Mutation trials on a nanobody against a MIP18 family-like domain-containing protein

The target was a MIP18 family-like domain-containing protein.

Target sequence: MENANPFVNEKTLPSHEIHLVDGKLAEITQKSIFEILRRIRDPEHPYNLEQLNIISLEDIGISELQDRTVLCSGGQPIKSIEVVFTPTVPHCSMAGIIGLSIIYQLLNFTQNHHIIVRIKENTHSTYQALNKQLSDKDRVLAAFENEGLVDVIESCIEGAMQFSGRSCEN

Starting nanobody, numbered sequentially along the chain: QVQLVESGGGLVQAGGSLRLSCVVSGSIDDYIAMGWYRQAPGKQRELVAAILSNGHTRYVDSVKGRFTISKDNAKKTVYLQMNSLKPEDTADYFCNLILDFLGEDEVWGQGTQVTVSS

Here is the predicted structure of the unmutated complex.
């Protein structure tokens, strides 16, 4: 289950300045979403998700679904944030925790968007089952009521809470 | 089929120490986290300390600096070292195991009583 010697990316992207309004991202972009996620700690290694190549900027999608068809039907555009991630090994036992940590952080800093978090196809031995579970909003929200699990998740996101100390002043 | 068996509770004077043990019996491939909870008479059960499968730990504020959670993966055992005990630490202590990332497969021990006299 554990990867004792993971690949660690030596070239990380520069920090992107973000702006918060009432604790939420003022702008929802690929770069701003990456900025709030990149420093989440892997539950099994002393490295963050960017350093382990678990997420990359290219794995983040921001969309307005059915922008033409929704507007034609008189509805408001449906906005989505999609994050695709890749565990360090195909048998990573903590892949679900990585997914929950990403969802938790997105809920902290965004609103009015559908959140889709999934494991990249064929990068984990049980990715289909894990992705079905991660997409089940009611079960995920129930998991966030579990004090023990939230402690695990908060230990992972602790370092990612520091990004705003400088970027919020502008 | 997975069971948790706690031991190490008892009566101790304030300022004393106890070490609780929780042994996991049965087959277990992987797990998310183990923890110690306590329940004093008339109160709700509360988290005391948790340890991830990778060794990361967390504590409730009232026990930081006095209690230490640790584990021995080879023995399938988690420990709670309780130092500088106070009467307020009197409670039933329960071991907990979370097996899946949604917390839907969760196992509890039967508990061990800790009584701290002044």
């Amino acid at each position: 289950m554990e990867n004792a010697n993971p690949f660690v990316n030596e070239k990380t992207l520069p920090s992107h300045e973000i702006h918060l309004v009432d604790g939420k991202l003022a702008e929802i972009t690929q770069k701003s979403i990456f900025e709030i996620l990149r420093r989440i700690r892997d539950p099994e290694h002393p490295y963050n998700l960017e350093q382990l190549n678990i997420i990359s900027l290219e794995d983040i999608g921001i969309s307005e679904l059915q922008d033409r068809t929704v507007l034609c039907s008189g509805g408001q555009p449906i906005k989505s944030i999609e994050v695709v991630f890749t565990p360090t090994v195909p048998h990573c036992s903590m892949a679900g925790i990585i997914g929950l940590s990403i969802i938790y952080q997105l809920l902290n800093f965004t609103q009015n968007h559908h959140i889709i978090v999934r494991i990249k196809e064929n990068t984990h031995s049980t990715y289909q089952a894990l992705n079905k579970q991660l997409s089940d909003k009611d079960r995920v929200l129930a998991a966030f009521e579990n004090e023990g699990l939230v402690d695990v998740i908060e230990s992972c996101i602790e370092g990612a809470m520091q990004f705003s100390g400088r970027s919020c002043e502008n | 089929q997975v069971q948790l068996v706690e031991s190490g509770g008892g009566l101790v004077q304030a300022g004393g120490s106890l070490r609780l043990s929780c042994v996991v019996s049965g087959s277990i491939d992987d797990y998310i986290a183990m923890g110690w909870y306590r329940q004093a008479p008339g109160k709700q059960r509360e988290l005391v300390a948790a340890i991830l499968s990778n060794g990361h730990t967390r504590y409730v504020d009232s026990v930081k600096g006095r209690f230490t959670i640790s584990k021995d993966n080879a023995k399938k055992t988690v420990y709670l070292q309780m130092n500088s005990l106070k009467p307020e630490d009197t409670a039933d202590y329960f071991c907990n195991l979370i097996l899946d990332f949604l917390g839907e497969d969760e196992v509890w021990g039967q508990g061990t009583q800790v009584t701290v006299s002044s």

All structures and effects on binding were computed predictions, not measurements.

Trial 1 made R58Y and L102F in the starting design, the first reference, and the pair was predicted to be very damaging. In the reference, CDR2 residue Arg58 formed salt bridges with target Asp151 and Glu154, while CDR3 residue Leu102 lay against target Gln133, Arg139, Val140 and Ala143. The variant could not be placed reliably, so lost charge pairing and added bulk were only possible causes. Neither mutation was kept.

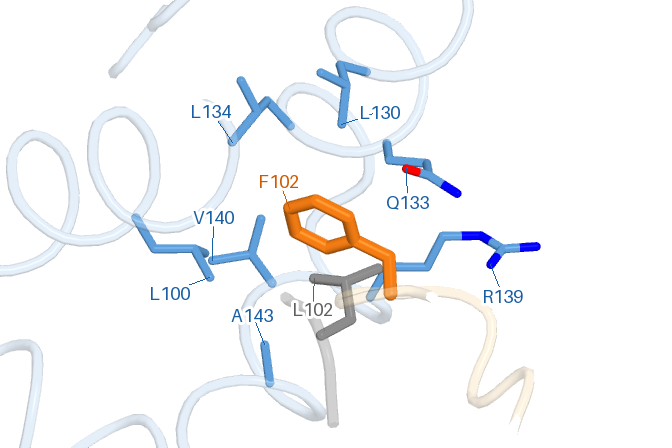
L102F near target Gln133, Arg139, Val140 and Ala143, with the old side chain in gray, the new one in orange and target residues in blue. Throughout, dashed lines are the polar contacts of just the one model drawn; the discussion ignores those that don't recur across predictions.

Trial 2 combined N54V with G103L, and computed binding went down sharply. Asn54 in CDR2 had hydrogen-bonded to the backbone of target Pro43, and Gly103 in CDR3 had grazed target Asn146 and Leu149. No dependable complex emerged. Glycine takes little room and permits unusual backbone angles, so leucine may have crowded or reshaped the loop.

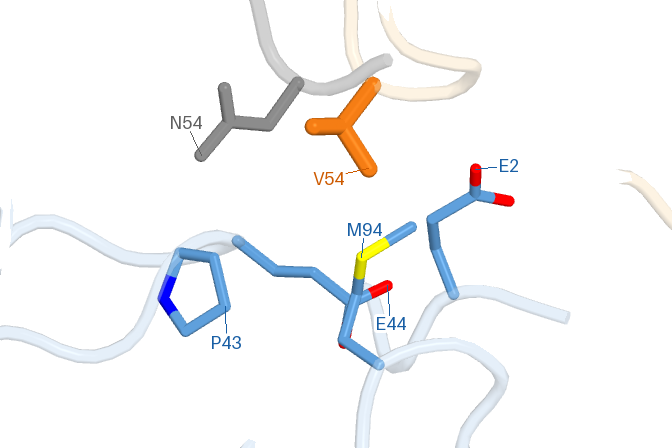
N54V beside target Pro43, Glu44 and Met94.

In trial 3, D30M and G103Y were strongly disfavored by the calculation. Asp30 in CDR1 had rested against target Ser93, but the variant's position was too uncertain to assign new contacts. A large side chain replacing the binder's Gly103 was again a plausible problem, although the methionine could also have contributed.

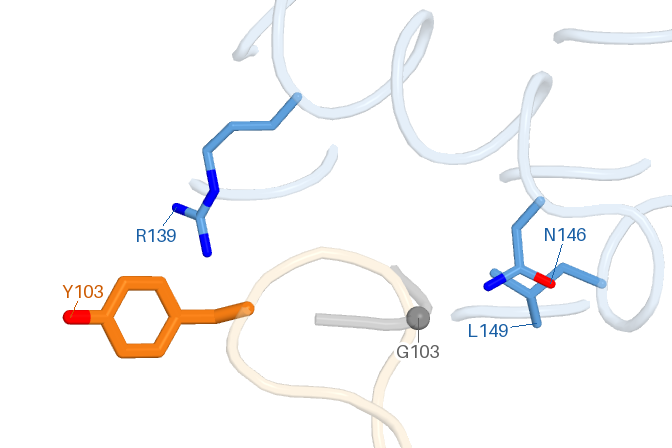
G103Y overlaid on the reference pose, near target Arg139, Asn146 and Leu149.

Trial 4, S53I with F101I, was predicted to diminish binding greatly. CDR2 position 53 only brushed target Met94 with either side chain. Phe101 in CDR3 had nestled among target Gly96, Ile97, Leu100, Leu130, Gln133 and Leu134, whereas isoleucine reached just Gly96 and Gln133. This suggested that the largely nonpolar pocket needed the reach and breadth of the ring, and that hydrophobic character alone was not enough.

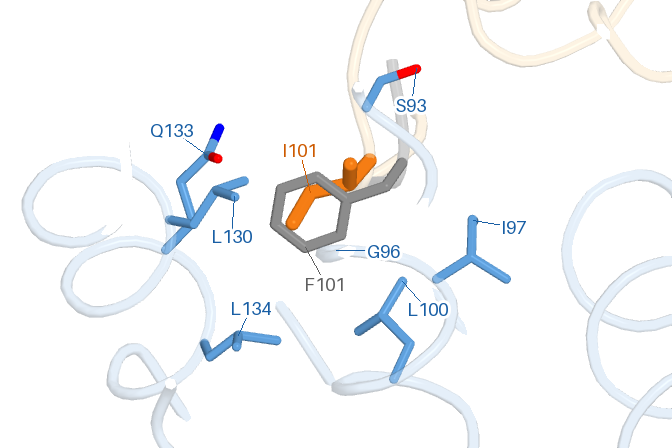
F101I among target Gly96, Ile97, Leu100, Leu130, Gln133 and Leu134.

The mutations of trial 5, R58F and I98A, were computed to be highly unfavorable. Ile98 in CDR3 had packed against target Gly148 and Leu149. Alanine offered much less nonpolar surface, and phenylalanine at binder position 58 could not form salt bridges. Either loss might have mattered, but the model gave no trustworthy arrangement to inspect.

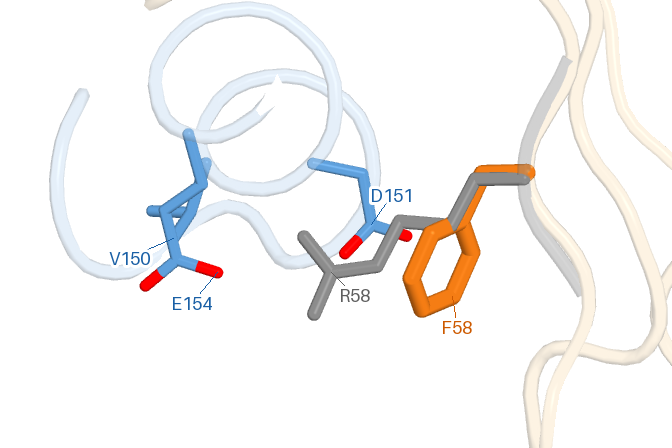
R58F overlaid on the reference pose, near target Val150, Asp151 and Glu154.

Trial 6 introduced D29E and L52Q, which were predicted to boost binding and became part of the reference. CDR1 position 29 had no lasting target contact before or after. In CDR2, Gln52 preserved the leucine's packing against target Val152 and added a hydrogen bond to target Ser155, so its amide probably suited this partly polar stretch of helix. Elsewhere, the backbone of framework Leu47 gained a hydrogen bond to target Glu147, and binder Leu102 lost contact with target Ala143. The two mutations' shares of the gain were not separated.

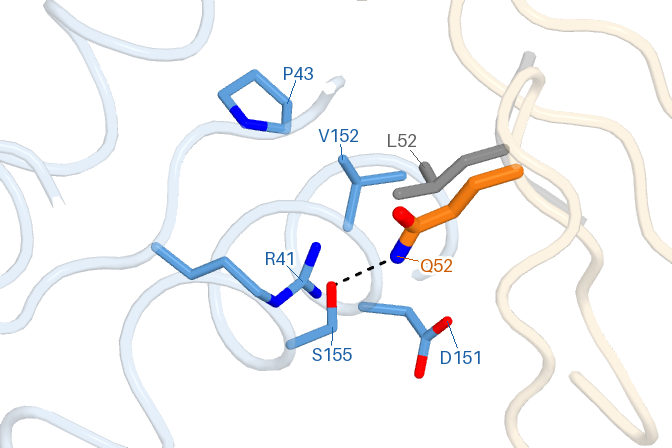
L52Q beside target Asp151, Val152 and Ser155.

With H56D and E104Y in trial 7, computed binding fell far below that of the new reference. His56 in CDR2 had only skimmed target Arg41, and aspartate made a salt bridge to it. Meanwhile, Glu104 in CDR3 gave up its salt bridge with target Arg139, against which tyrosine merely packed. The new charge pair apparently did not make up for the old one.

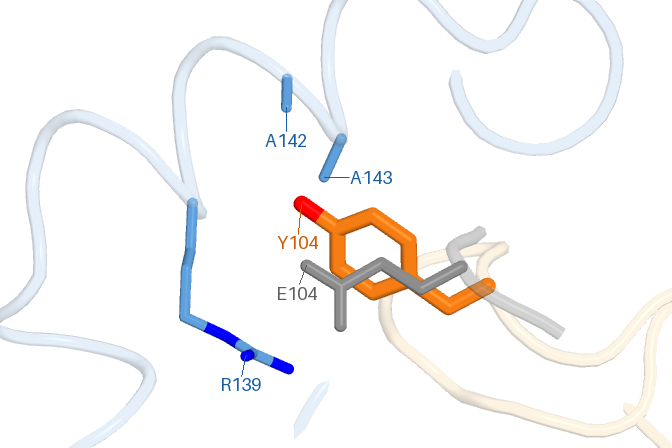
E104Y next to target Arg139, Ala142 and Ala143.

Trial 8 paired G103V with E104G and was predicted to be severely damaging. The mutations put a branched side chain at the CDR3 glycine and removed the neighboring carboxylate that had paired with target Arg139. Altered loop shape and lost charge were both reasonable explanations, though the variant had no well-defined placement.

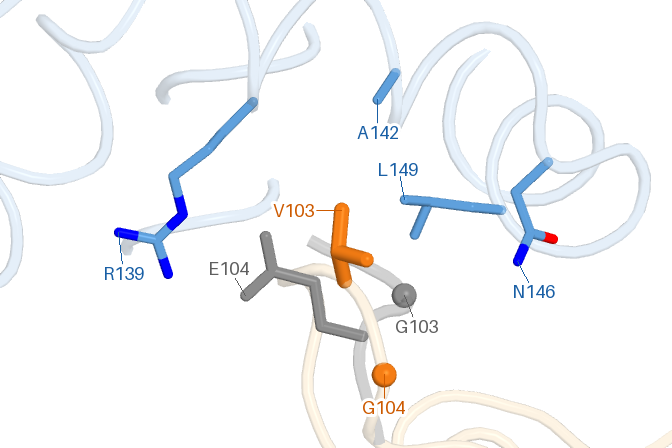
G103V and E104G overlaid on the reference pose, near target Arg139, Asn146 and Leu149.

Trial 9 tested L102F with E106D, and the calculation strongly disfavored them. Glu106 in CDR3 had hydrogen-bonded to target Asn146, which the shorter aspartate might not reach. The new contacts could not be established. As this was the second poor result involving L102F, the ring may have fitted badly where leucine met target Gln133, Arg139 and Val140.

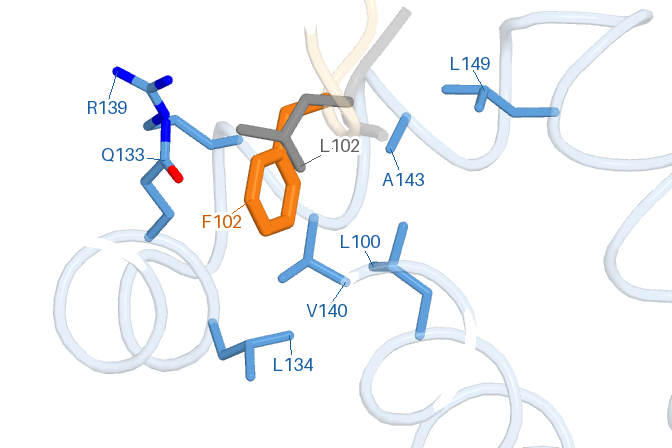
L102F near target Leu100, Gln133, Arg139, Val140 and Ala143.

In trial 10, Q52A and F101E were computed to be unfavorable. Binder Ala52 lost the hydrogen bond to target Ser155 and hardly reached Val152. Binder Glu101 still touched target Gly96 and Ile97 and hydrogen-bonded to the Gly96 backbone, but lost the ring's contacts with Leu100, Leu130, Gln133 and Leu134. Binder Leu102 regained target Ala143, while the bond from framework Leu47 to target Glu147 disappeared. The new contacts seemed to compensate only in part.

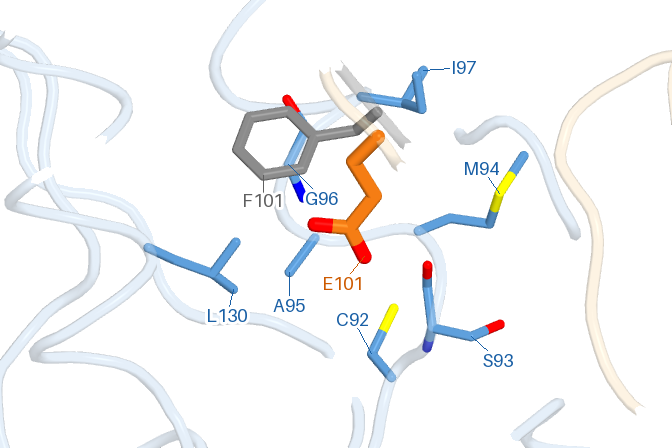
F101E beside target Gly96, Ile97 and Leu130.

Trial 11 combined Q52A with R58Y, and computed binding went down steeply. In the reference, binder Arg58 now lay along target Asp151 and Ser155 and formed salt bridges with Asp151 and Glu158. The mutations removed both the charge and the amide that CDR2 presented to this acidic helix, which may explain why no convincing complex was found.

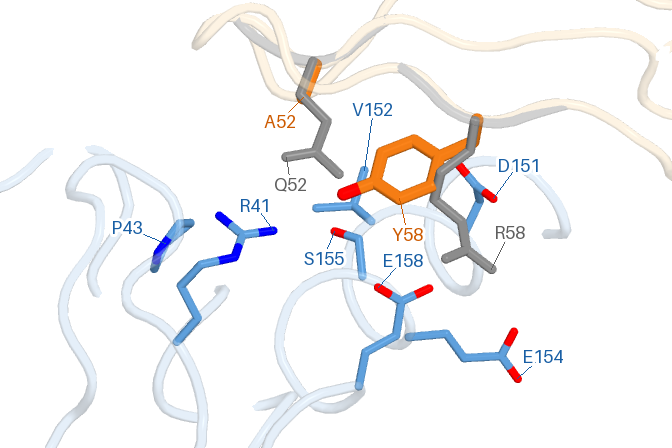
R58Y and Q52A overlaid on the reference pose, near target Asp151, Val152, Ser155 and Glu158.

For trial 12, I98L and L102N were predicted to diminish binding substantially. Leucine at binder position 98 maintained the contacts with target Gly148 and Leu149. Binder Asn102 stayed against target Arg139 but lost Gln133 and Val140. The contacts thus pointed to a polar amide being a poor substitute for Leu102, without excluding a cost from the changed branching at position 98.

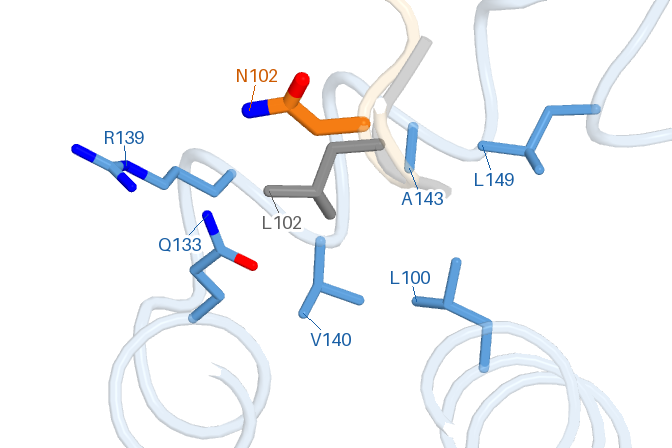
L102N near target Gln133, Arg139, Val140 and Ala143.

Trial 13, H56Y with E106S, was predicted to be damaging. Binder Tyr56 lacked even the histidine's slight contact with target Arg41, and binder Ser106 lost the glutamate's hydrogen bond to target Asn146. Neither engaged the target consistently, and serine was probably too short to span the gap.

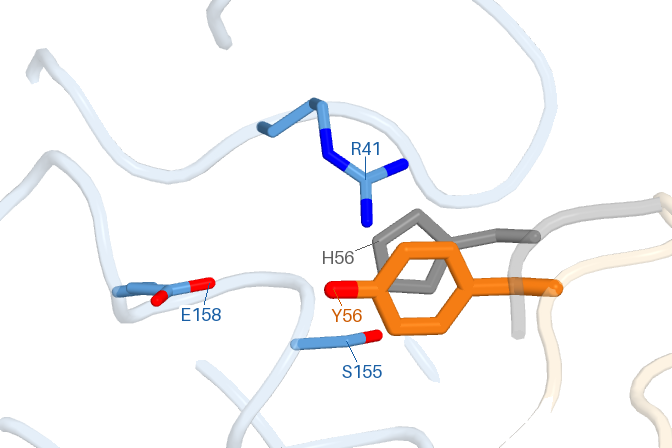
H56Y with target Arg41, Ser155 and Glu158.

Trial 14 made I98E and L102W, a pair computed to be very unfavorable. Binder Glu98 no longer rested on target Gly148 and Leu149, and the nanobody adopted a different pose, in which its Trp102 touched target Gly96, Leu100, Gln133, Arg139, Ala143 and Leu149. Several of these had been partners of binder Phe101. The bulky indole, or a charge at a nonpolar contact, may have displaced the original arrangement.

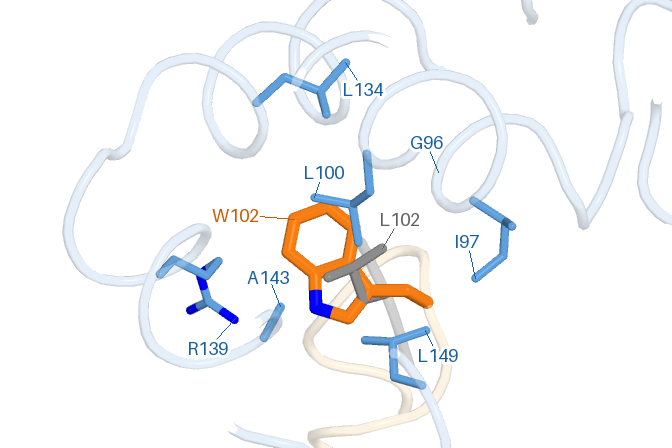
L102W with the earlier binder overlaid on the new pose, near target Gly96, Leu100, Arg139, Ala143 and Leu149.

In trial 15, I28V and H56N were predicted to be advantageous, and the variant became the reference. CDR1 position 28 had no persistent target contact in either form, and binder Asn56 skimmed target Arg41 much as histidine had. The contacts did not explain the gain.

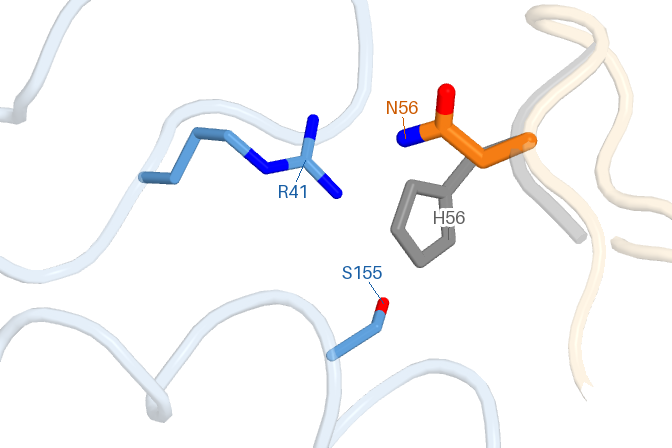
H56N near target Arg41 and Ser155.

Trial 16 introduced M34V and N54S, and computed binding went up, so both were carried forward. Neither side chain at CDR1 position 34 engaged the target steadily. Binder Ser54 only brushed target Pro43, giving up the asparagine's hydrogen bond to its backbone, while binder Leu102 recovered its packing against target Ala143. That hydrogen bond therefore appeared dispensable. The smaller side chains may have let the loops settle differently, but neither could be credited alone.

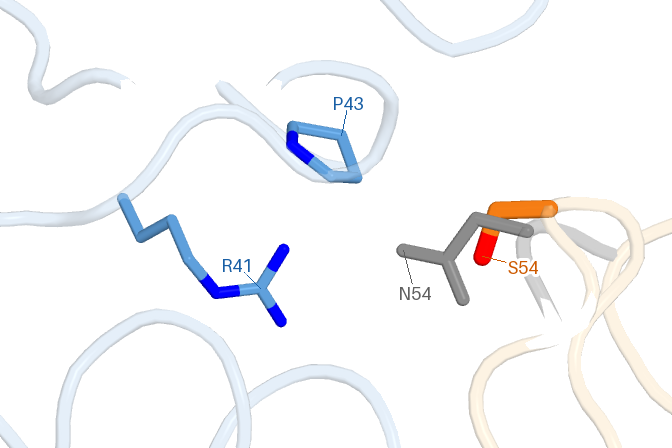
N54S beside target Arg41 and Pro43.

Trial 17 tested N56Y and I98T, which were heavily disfavored by the calculation. Binder Tyr56 packed against target Ser155, and binder Ser54 gained a hydrogen bond to the backbone of target Pro43, but Thr98 in CDR3 lost hold of target Gly148 and Leu149. Losing this nonpolar contact to a smaller, more polar residue plausibly outweighed the additions, although the tyrosine may have carried its own cost.

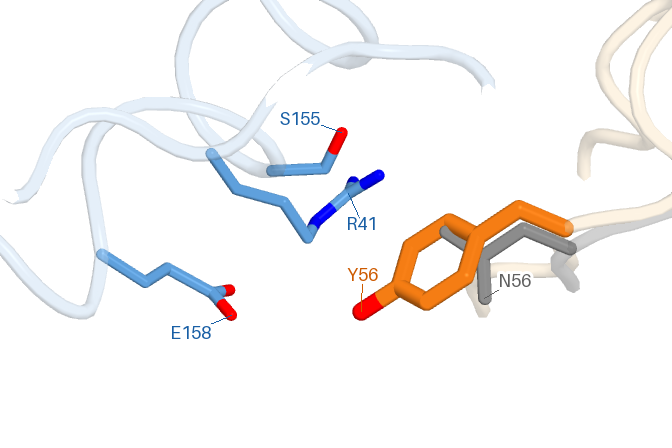
N56Y near target Arg41, Ser155 and Glu158.

The best design was the reference from trial 16, carrying I28V, D29E, M34V, L52Q, N54S and H56N. The calculation strongly favored it over the start, and its interface was predicted with confidence.

Final sequence: QVQLVESGGGLVQAGGSLRLSCVVSGSVEDYIAVGWYRQAPGKQRELVAAIQSSGNTRYVDSVKGRFTISKDNAKKTVYLQMNSLKPEDTADYFCNLILDFLGEDEVWGQGTQVTVSS

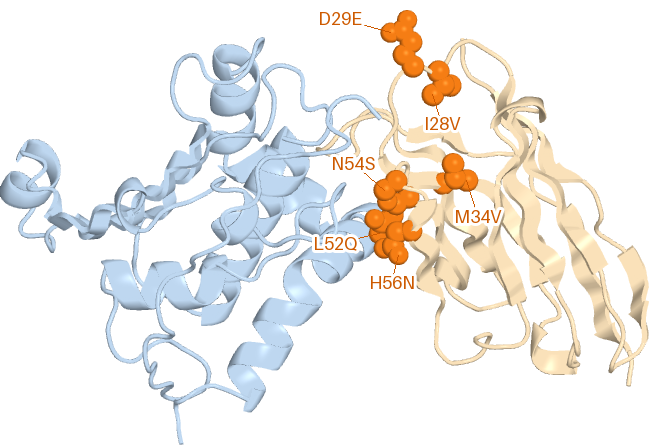
The whole final complex, with the target in pale blue, the binder in pale orange and side chains that differ from the start as orange spheres.

Overall, the predictions favored a nonpolar CDR3 core, with the ring of Phe101 in the target pocket around Ile97, Leu100, Leu130 and Leu134, a medium-sized aliphatic Leu102 against target Val140 and Ala143, and Ile98 on target Gly148 and Leu149. Around it they favored long, complementary polar side chains: binder Arg58 for target Asp151 and Glu158, Glu104 for target Arg139, Glu106 for target Asn146, and Gln52 for target Val152 and Ser155. Binder Ile32 against target Ile97 and Val152, and framework Tyr37 and Leu47 at target Glu147, completed the modelled interface but were never varied. At the edge, modest polar residues such as the binder's Ser54 and Asn56 were accommodated.

Because the mutations came in pairs, the lessons for single positions remained inferences. The predictions favored avoiding aromatic replacements at binder positions 56, 58 and 102, large or branched residues in place of Gly103, small or polar substitutions in the CDR3 core, and removal or shortening of the glutamates at positions 104 and 106.